Researcher: The target is a KH domain-containing protein from an unclassified Bdellovibrio, with this sequence: MSSRVHLPGTEISNTFISSHSQEDIRKDIGSLLKTILQRIVRNPNDVMVTYLIGDRTTVYSVAVHLDDYGYLLGRKGATINSLRSIARAMLARHEIRAVVDAPHTPFNGNQDDSY

The starting binder is a nanobody: QVQLVESGGGLVQAGGSLRLSCAASESLDDLYAVGWFRQAPGPEREFVATISLLDGSTYYRNSVKGRFTISRDNAKNTVYLQMNNMKPEDTAVYYCAALGLDPYDPGKLKLYWGQGTQVTVSS

In silico complex, binder last:
Amino acid sequence: MSSRVHLPGTEISNTFISSHSQEDIRKDIGSLLKTILQRIVRNPNDVMVTYLIGDRTTVYSVAVHLDDYGYLLGRKGATINSLRSIARAMLARHEIRAVVDAPHTPFNGNQDDSY
Amino acid sequence: QVQLVESGGGLVQAGGSLRLSCAASESLDDLYAVGWFRQAPGPEREFVATISLLDGSTYYRNSVKGRFTISRDNAKNTVYLQMNNMKPEDTAVYYCAALGLDPYDPGKLKLYWGQGTQVTVSS
Repeated sequence: MSSRVHLPGTEISNTFISSHSQEDIRKDIGSLLKTILQRIVRNPNDVMVTYLIGDRTTVYSVAVHLDDYGYLLGRKGATINSLRSIARAMLARHEIRAVVDAPHTPFNGNQDDSY
Repeated sequence: QVQLVESGGGLVQAGGSLRLSCAASESLDDLYAVGWFRQAPGPEREFVATISLLDGSTYYRNSVKGRFTISRDNAKNTVYLQMNNMKPEDTAVYYCAALGLDPYDPGKLKLYWGQGTQVTVSS
């Protein structure tokens, strides 16, 4: 006759050992970047963070309200560069190389005849 | 408020060279990007070249790659457009533009324009 109702270690293990795929980690970091930006900008509901997976790099694309790009960049780029450094550090421990990119202005060189 | 003053325009023979200058009234360290645009008679202004003041990356319209070079001199608060091997289709009014903070709302970016300088390339 079994004296056990269930395996407590198994339930605790499932709770504590919830596995994260690299995709779950990418989503978590995207959410953290979004949360940080929502605390910086005036229009938190317009903050968007998406990502694409390249050959060796995950590229996070950040967008904010048009009235908040000064806050996103910061004087001399200090804010966006800090975000890049934080994202790089967080993803390096999971062997994911990360780049943070901001939406382009009229000076985006990706388009030959743009502007 | 950022003020931009272009200079160096003029008449040049096809195959010749010309260097445009864009002097900024504020330190380039306080700007995010400076670029050159041009307008021939008819259509809208077209992109020519830009330099990011954050990381130094440069970008060019395909028709000017290899012929034009954008550069900066932080000590003089000046951005240059070196135009080599010029062609008649390069004839236009050239405008300097800079991207900086809006002085009345530091959350916004503002695009500042110079008054333009005429470049004419004769055959």

Where do they meet?

Modeller: Numbering runs sequentially along each chain. The nanobody's CDR3 lies against target residues Asp67 to Arg75, which include a short helix. On a separate target loop, Phe107 nestles among binder Ala33, Phe37, Thr50, Ala97, Leu99 and Leu111. All structures and binding changes here are computed, not measured.

Researcher: With that as the baseline, what does V34W/G107T do, in CDR1 and CDR3?

Modeller: It ranks far lower. In the baseline, binder Gly107 forms backbone hydrogen bonds with target Asp68, Tyr69 and Gly70, while Val34 grazes target Phe107. The variant has no reliable pose, and either larger side chain could be responsible.

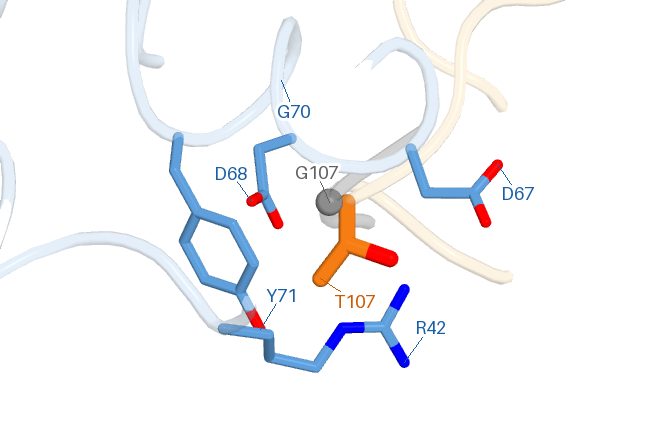
G107T, with the old residue gray, the new orange, and target Arg42, Asp67, Asp68, Gly70 and Tyr71 blue. In every panel, a dashed line is a polar contact in that particular model; the description keeps to bonds found in a majority of the models.

Researcher: And Y32F/L101Y/D105E/G107P, in the same loops?

Modeller: Predicted affinity falls steeply, and no clear binding mode emerges. Proline removes the backbone NH of binder Gly107, a plausible cause. But the other swaps alter residues touching target Leu73, Arg75 and Arg42, so blame cannot be assigned.

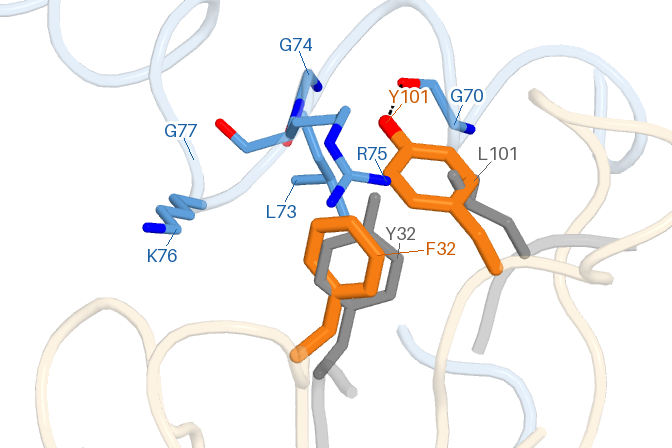
Y32F/L101Y beside target Gly70 and Leu73 through Gly77.

Researcher: What about G107R alone?

Modeller: The predicted effect is strongly negative, leaving the complex unresolved. Binder Gly107 lies backbone to backbone with the start of the target helix, which probably leaves no room for arginine.

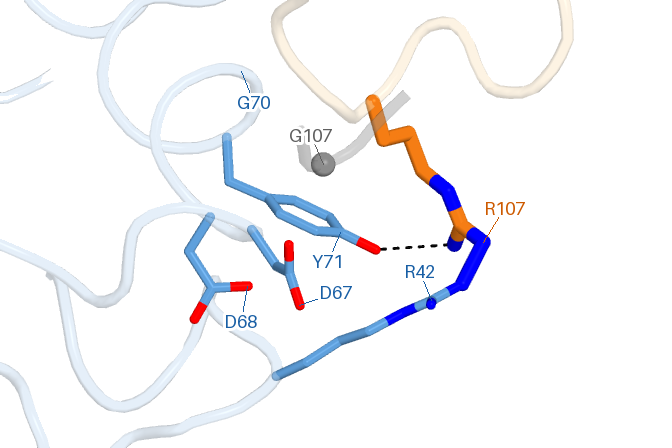
G107R near target Arg42, Asp67, Asp68 and Gly70.

Researcher: How does D30N/G35S/A98I/D105K fare, across CDR1 and CDR3?

Modeller: It ranks lower. Binder Asn30 still brushes target Lys76, but Lys105 loses aspartate's salt bridge to target Arg42. The pose shifts, and despite new contacts elsewhere, binder positions 33, 35 and 98 lose touch with target Phe107. Both losses may contribute.

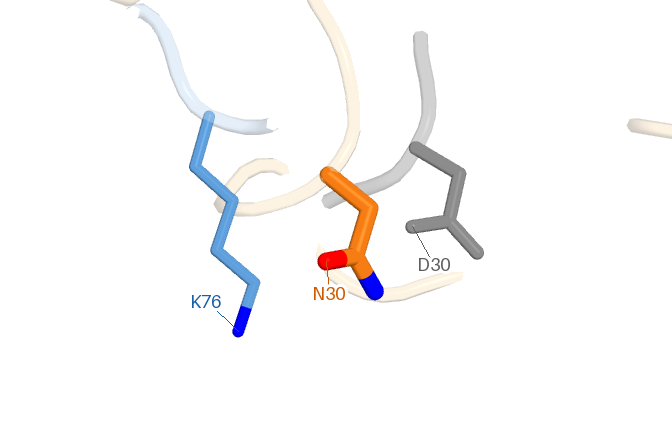
D30N beside target Lys76.

Researcher: What happens with L54Q in CDR2?

Modeller: Predicted affinity decreases sharply. Binder Leu54 rests against target Lys76 and Gly77, whereas glutamine yields no dependable pose. A nonpolar side chain may better suit the glycine and the lysine's hydrocarbon stem.

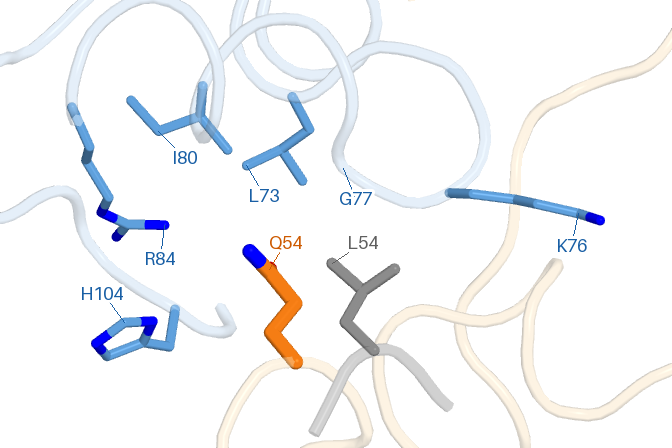
L54Q near target Leu73, Lys76, Gly77 and Ile80.

Researcher: And D30K/L101Y, in CDR1 and CDR3?

Modeller: That variant is far inferior by the score, its placement uncertain. Binder Asp30 skims target Lys76, so lysine might be repelled. Binder Leu101 fits against target Gly70 and Arg75, where tyrosine might be too bulky. Neither swap is isolated.

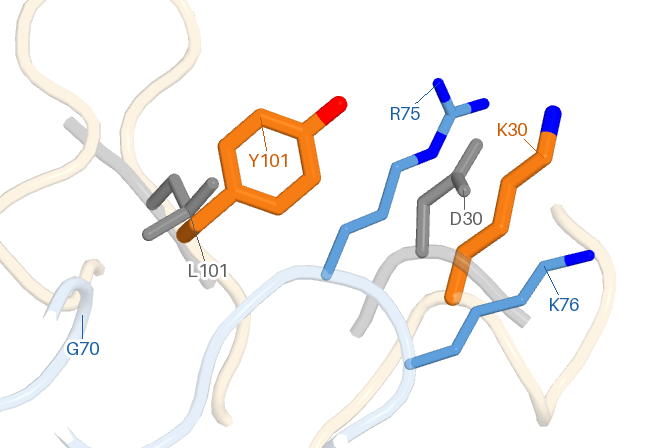
D30K/L101Y with target Gly70, Arg75 and Lys76.

Researcher: What does G107N give?

Modeller: It ranks far lower, with no trustworthy pose. Asparagine tolerates some backbone shapes typical of glycine, so this suggests that the close approach to the target helix also demands minimal size.

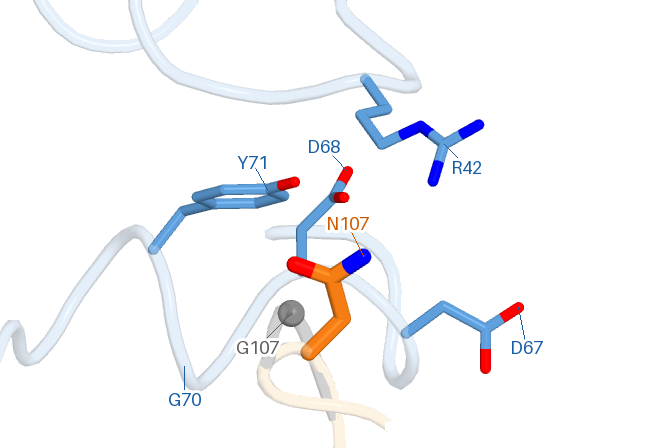
G107N near target Asp67, Asp68, Gly70 and Tyr71.

Researcher: How about L109F, further along CDR3?

Modeller: Predicted affinity falls a long way. Binder Leu109 sits against target Tyr69 and Leu73, and the variant cannot be placed reliably. Phenylalanine is also hydrophobic, so this patch seems to select for shape.

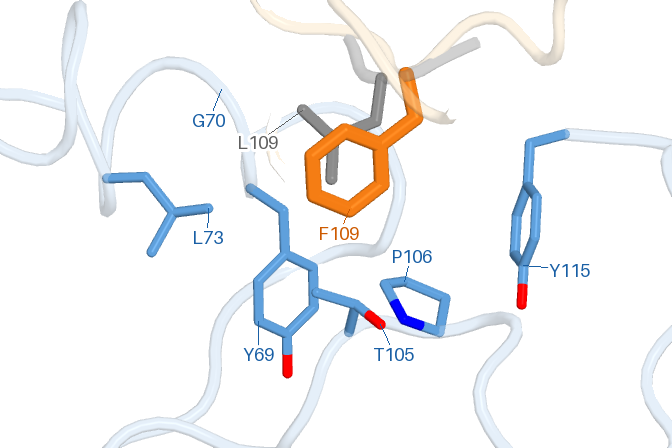
L109F beside target Tyr69, Leu73 and Thr105.

Researcher: And Y32I in CDR1?

Modeller: It ranks about level, so the baseline stays. Isoleucine keeps tyrosine's packing against target Leu73 but lacks its hydrogen bond to the Gly74 backbone. Among other shifts, binder Asp30 gains a salt bridge to target Arg75 while Lys108 loses one to target Asp67, perhaps balancing out.

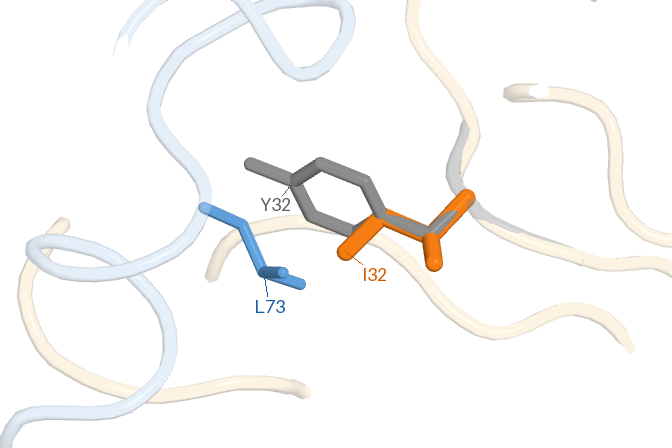
Y32I beside target Leu73, with the old binder overlaid on the new pose.

Researcher: What does L109K do?

Modeller: Its predicted effect is heavily negative, and the pose is undetermined. Replacing leucine with a charged residue against target Tyr69 and Leu73 probably sacrifices hydrophobic packing.

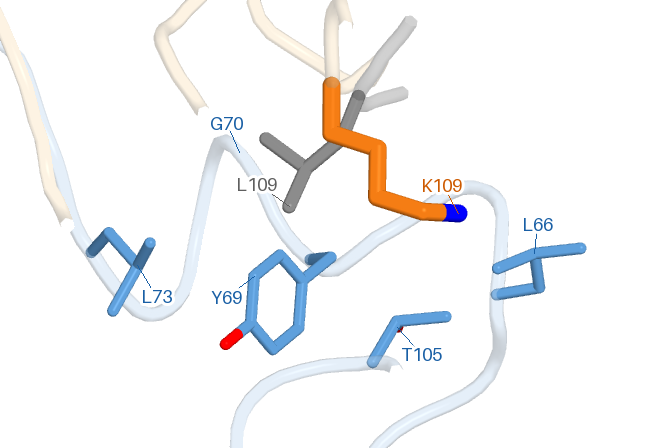
L109K near target Leu66, Tyr69 and Leu73.

Researcher: And next door, K108N?

Modeller: Predicted affinity decreases greatly, with no convincing complex. Binder Lys108 lies along target Asp67 and forms a salt bridge with it. Shorter, neutral asparagine presumably supplies neither the reach nor the attraction.

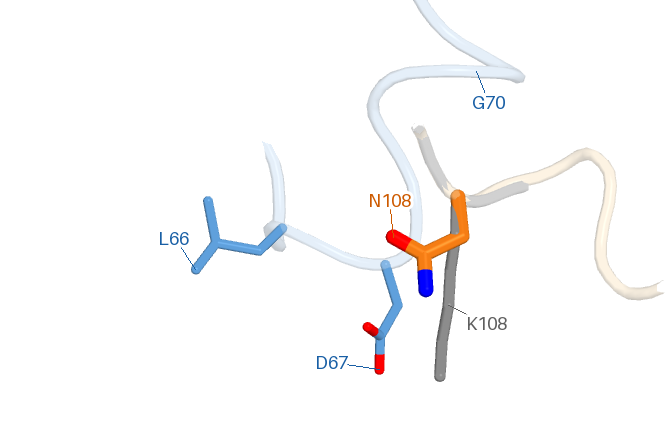
K108N beside target Leu66, Asp67 and Gly70.

Researcher: What about S52Y/L111D, in CDR2 and CDR3?

Modeller: This variant ranks higher and becomes the baseline. Binder Ser52 has no lasting contact, whereas Tyr52 reaches target His104 and hydrogen-bonds to the Thr105 backbone. Binder Asp111 keeps leucine's contact with target Phe107 and adds hydrogen bonds to the Asn108 and Gly109 backbone.

The pose shifts, bringing binder Asp55 and Tyr59 to target His104, though binder Lys108 loses its salt bridge. A broader grip on this target loop may explain the gain, but neither swap can take sole credit.

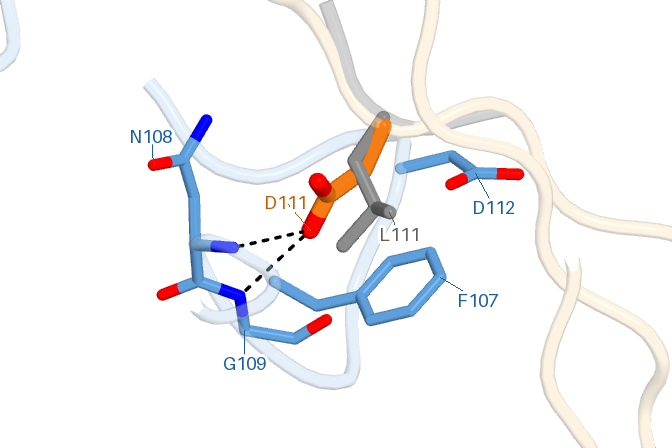
L111D with target Phe107, Asn108 and Gly109, the old binder overlaid on the new pose.

Researcher: From there, how does D55F/L109Y do?

Modeller: It is far inferior by the score and has no settled pose. In CDR2, phenylalanine cannot reproduce Asp55's hydrogen bond to target His104. Tyrosine may also crowd Leu109's place against target Tyr69.

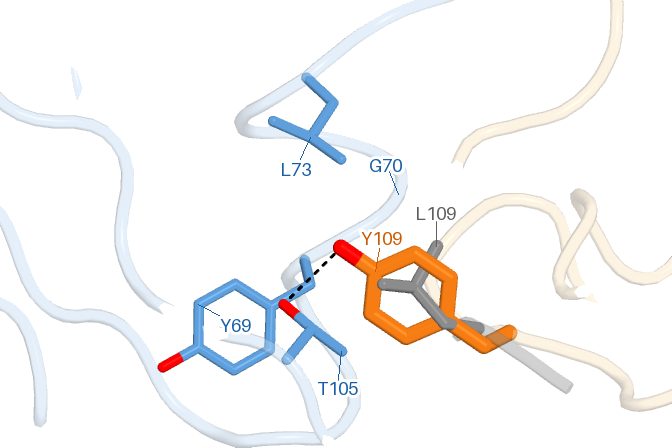
L109Y beside target Tyr69, Gly70 and Leu73.

Researcher: And L109N?

Modeller: Predicted affinity falls markedly, and the arrangement is uncertain. Polar asparagine probably covers target Tyr69 poorly. Together with the aromatic and charged swaps, this suggests that both leucine's shape and its hydrophobicity matter.

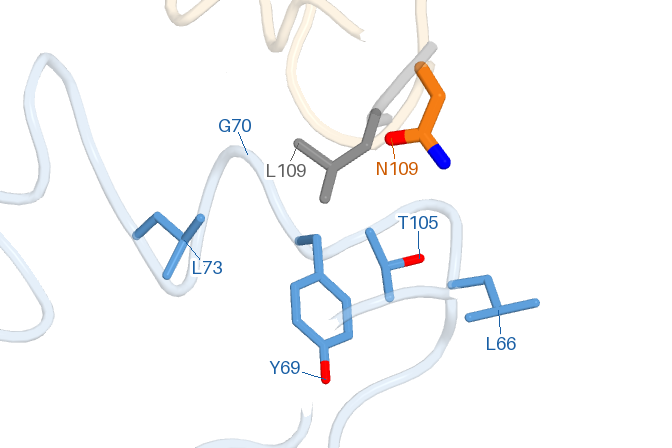
L109N near target Leu66, Tyr69 and Leu73.

Researcher: What does Y52F change?

Modeller: The predicted effect is roughly neutral, and the baseline keeps Tyr52. Phenylalanine still leans on target His104 but loses the hydrogen bond to Thr105, so the hydroxyl appears dispensable.

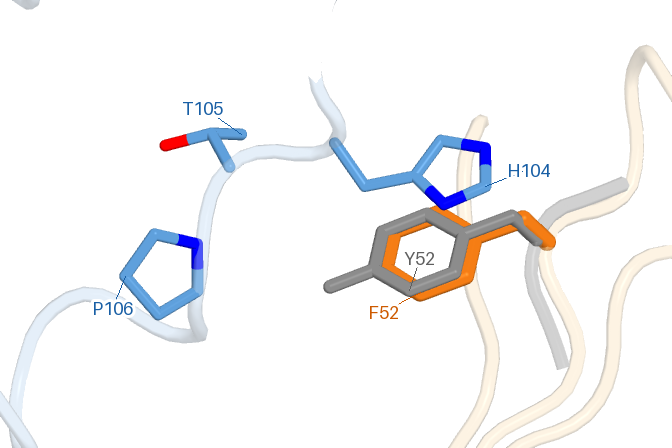
Y52F with target His104, Thr105 and Pro106.

Researcher: And Y32F by itself?

Modeller: Predicted affinity rises, making this the baseline. The ring stays against target Leu73 without the hydrogen bond to Gly74, while binder Leu99 and Leu109 gain packing against target Thr105. The hydroxyl may not repay the cost of shedding water. Isoleucine's neutral result hints that the ring helps, though that comparison uses an earlier baseline.

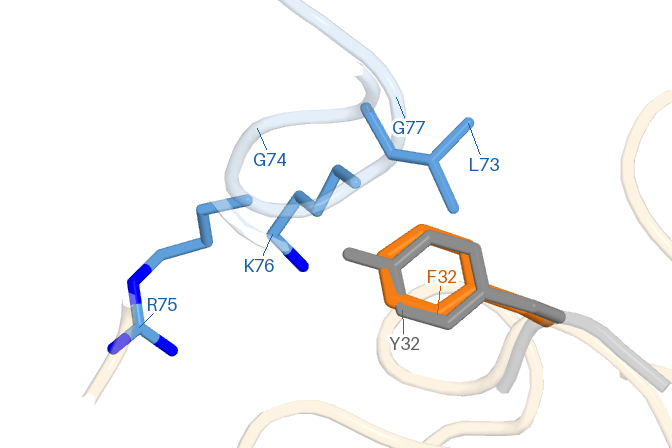
Y32F beside target Leu73 through Gly77.

Researcher: How does D29N/Y59S/L99I/G107D fare, spanning all three CDRs?

Modeller: It ranks far lower, without a credible pose. Binder Asp29 only grazes target Lys76, but Tyr59 holds target His104, Leu99 meets target Thr105 and Phe107, and Gly107 bonds to target Gly70. Losing the glycine could suffice, given the earlier variants, although the other swaps may contribute.

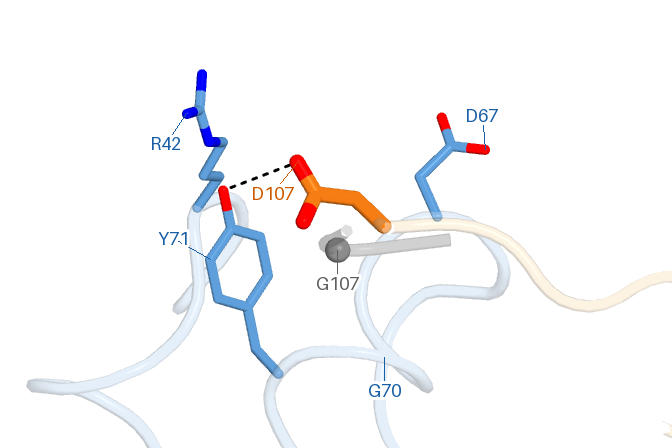
G107D near target Arg42, Asp67, Gly70 and Tyr71.

Researcher: What about L99K/G100S/P103D/Y104E, all in CDR3?

Modeller: Predicted affinity increases, and all four swaps are kept. Binder Lys99 preserves leucine's packing against target Thr105 and Phe107, adding hydrogen bonds to Thr105 and the Pro106 backbone. Its hydrocarbon stem and polar tip seem suited to that loop. The other three positions make no persistent contact before or after, but could alter CDR3's shape or charge, so lysine's share is uncertain.

Binder Phe37, Phe47 and Tyr59 also gain contacts with target Asn110, Ser114 and Tyr115, respectively. Tyr59 loses its hydrogen bond to target His104, and Leu109 its contact with target Thr105.

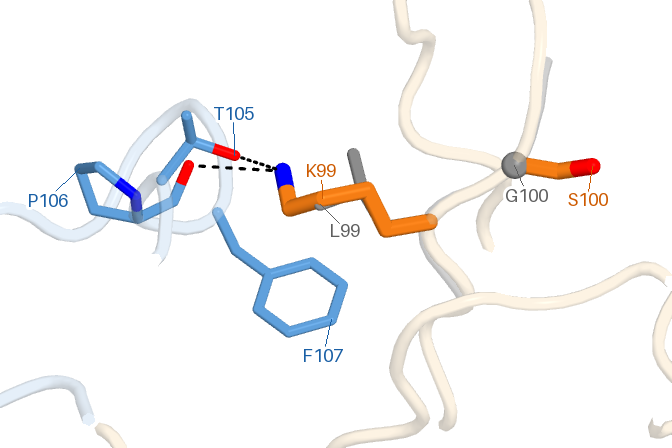
L99K/G100S with target Thr105, Pro106 and Phe107.

Researcher: Which design is best overall?

Modeller: The one carrying Y32F/S52Y/L99K/G100S/P103D/Y104E/L111D, which ranks far higher than the start and has a confidently predicted interface: QVQLVESGGGLVQAGGSLRLSCAASESLDDLFAVGWFRQAPGPEREFVATIYLLDGSTYYRNSVKGRFTISRDNAKNTVYLQMNNMKPEDTAVYYCAAKSLDDEDPGKLKDYWGQGTQVTVSS

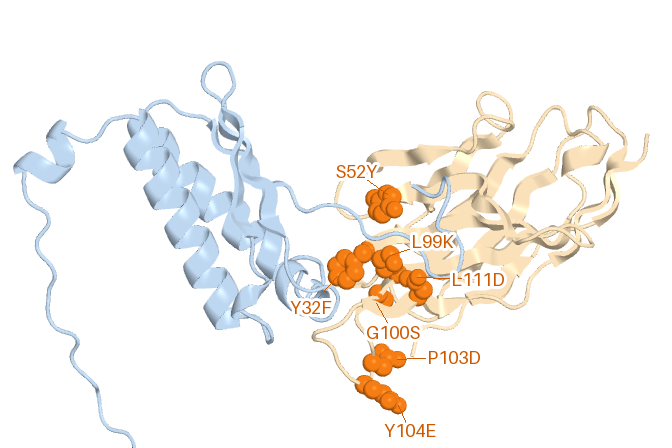
The final complex, target pale blue and binder pale orange, with side chains that differ from the start as orange spheres.

Researcher: What does this target want from a binder?

Modeller: Around the target's helical patch, the predictions favor keeping binder Gly107 for the close backbone approach, Leu109 against target Tyr69 and Leu73, Lys108 beside target Asp67, and Leu54 against target Gly77. They prefer phenylalanine to tyrosine at binder position 32. Binder Leu101 and the salt-bridging Asp105 also look worth keeping, though that evidence comes from combined swaps.

Along the target's His104 to Asn108 loop, they favor enclosing Phe107 while hydrogen-bonding to the nearby backbone. An aromatic ring at binder position 52, lysine at 99 and aspartate at 111 suit this loop, each supported as part of a group. The predictions argue against any side chain at binder position 107, aromatic or polar replacements for Leu109, glutamine at 54 and asparagine at 108.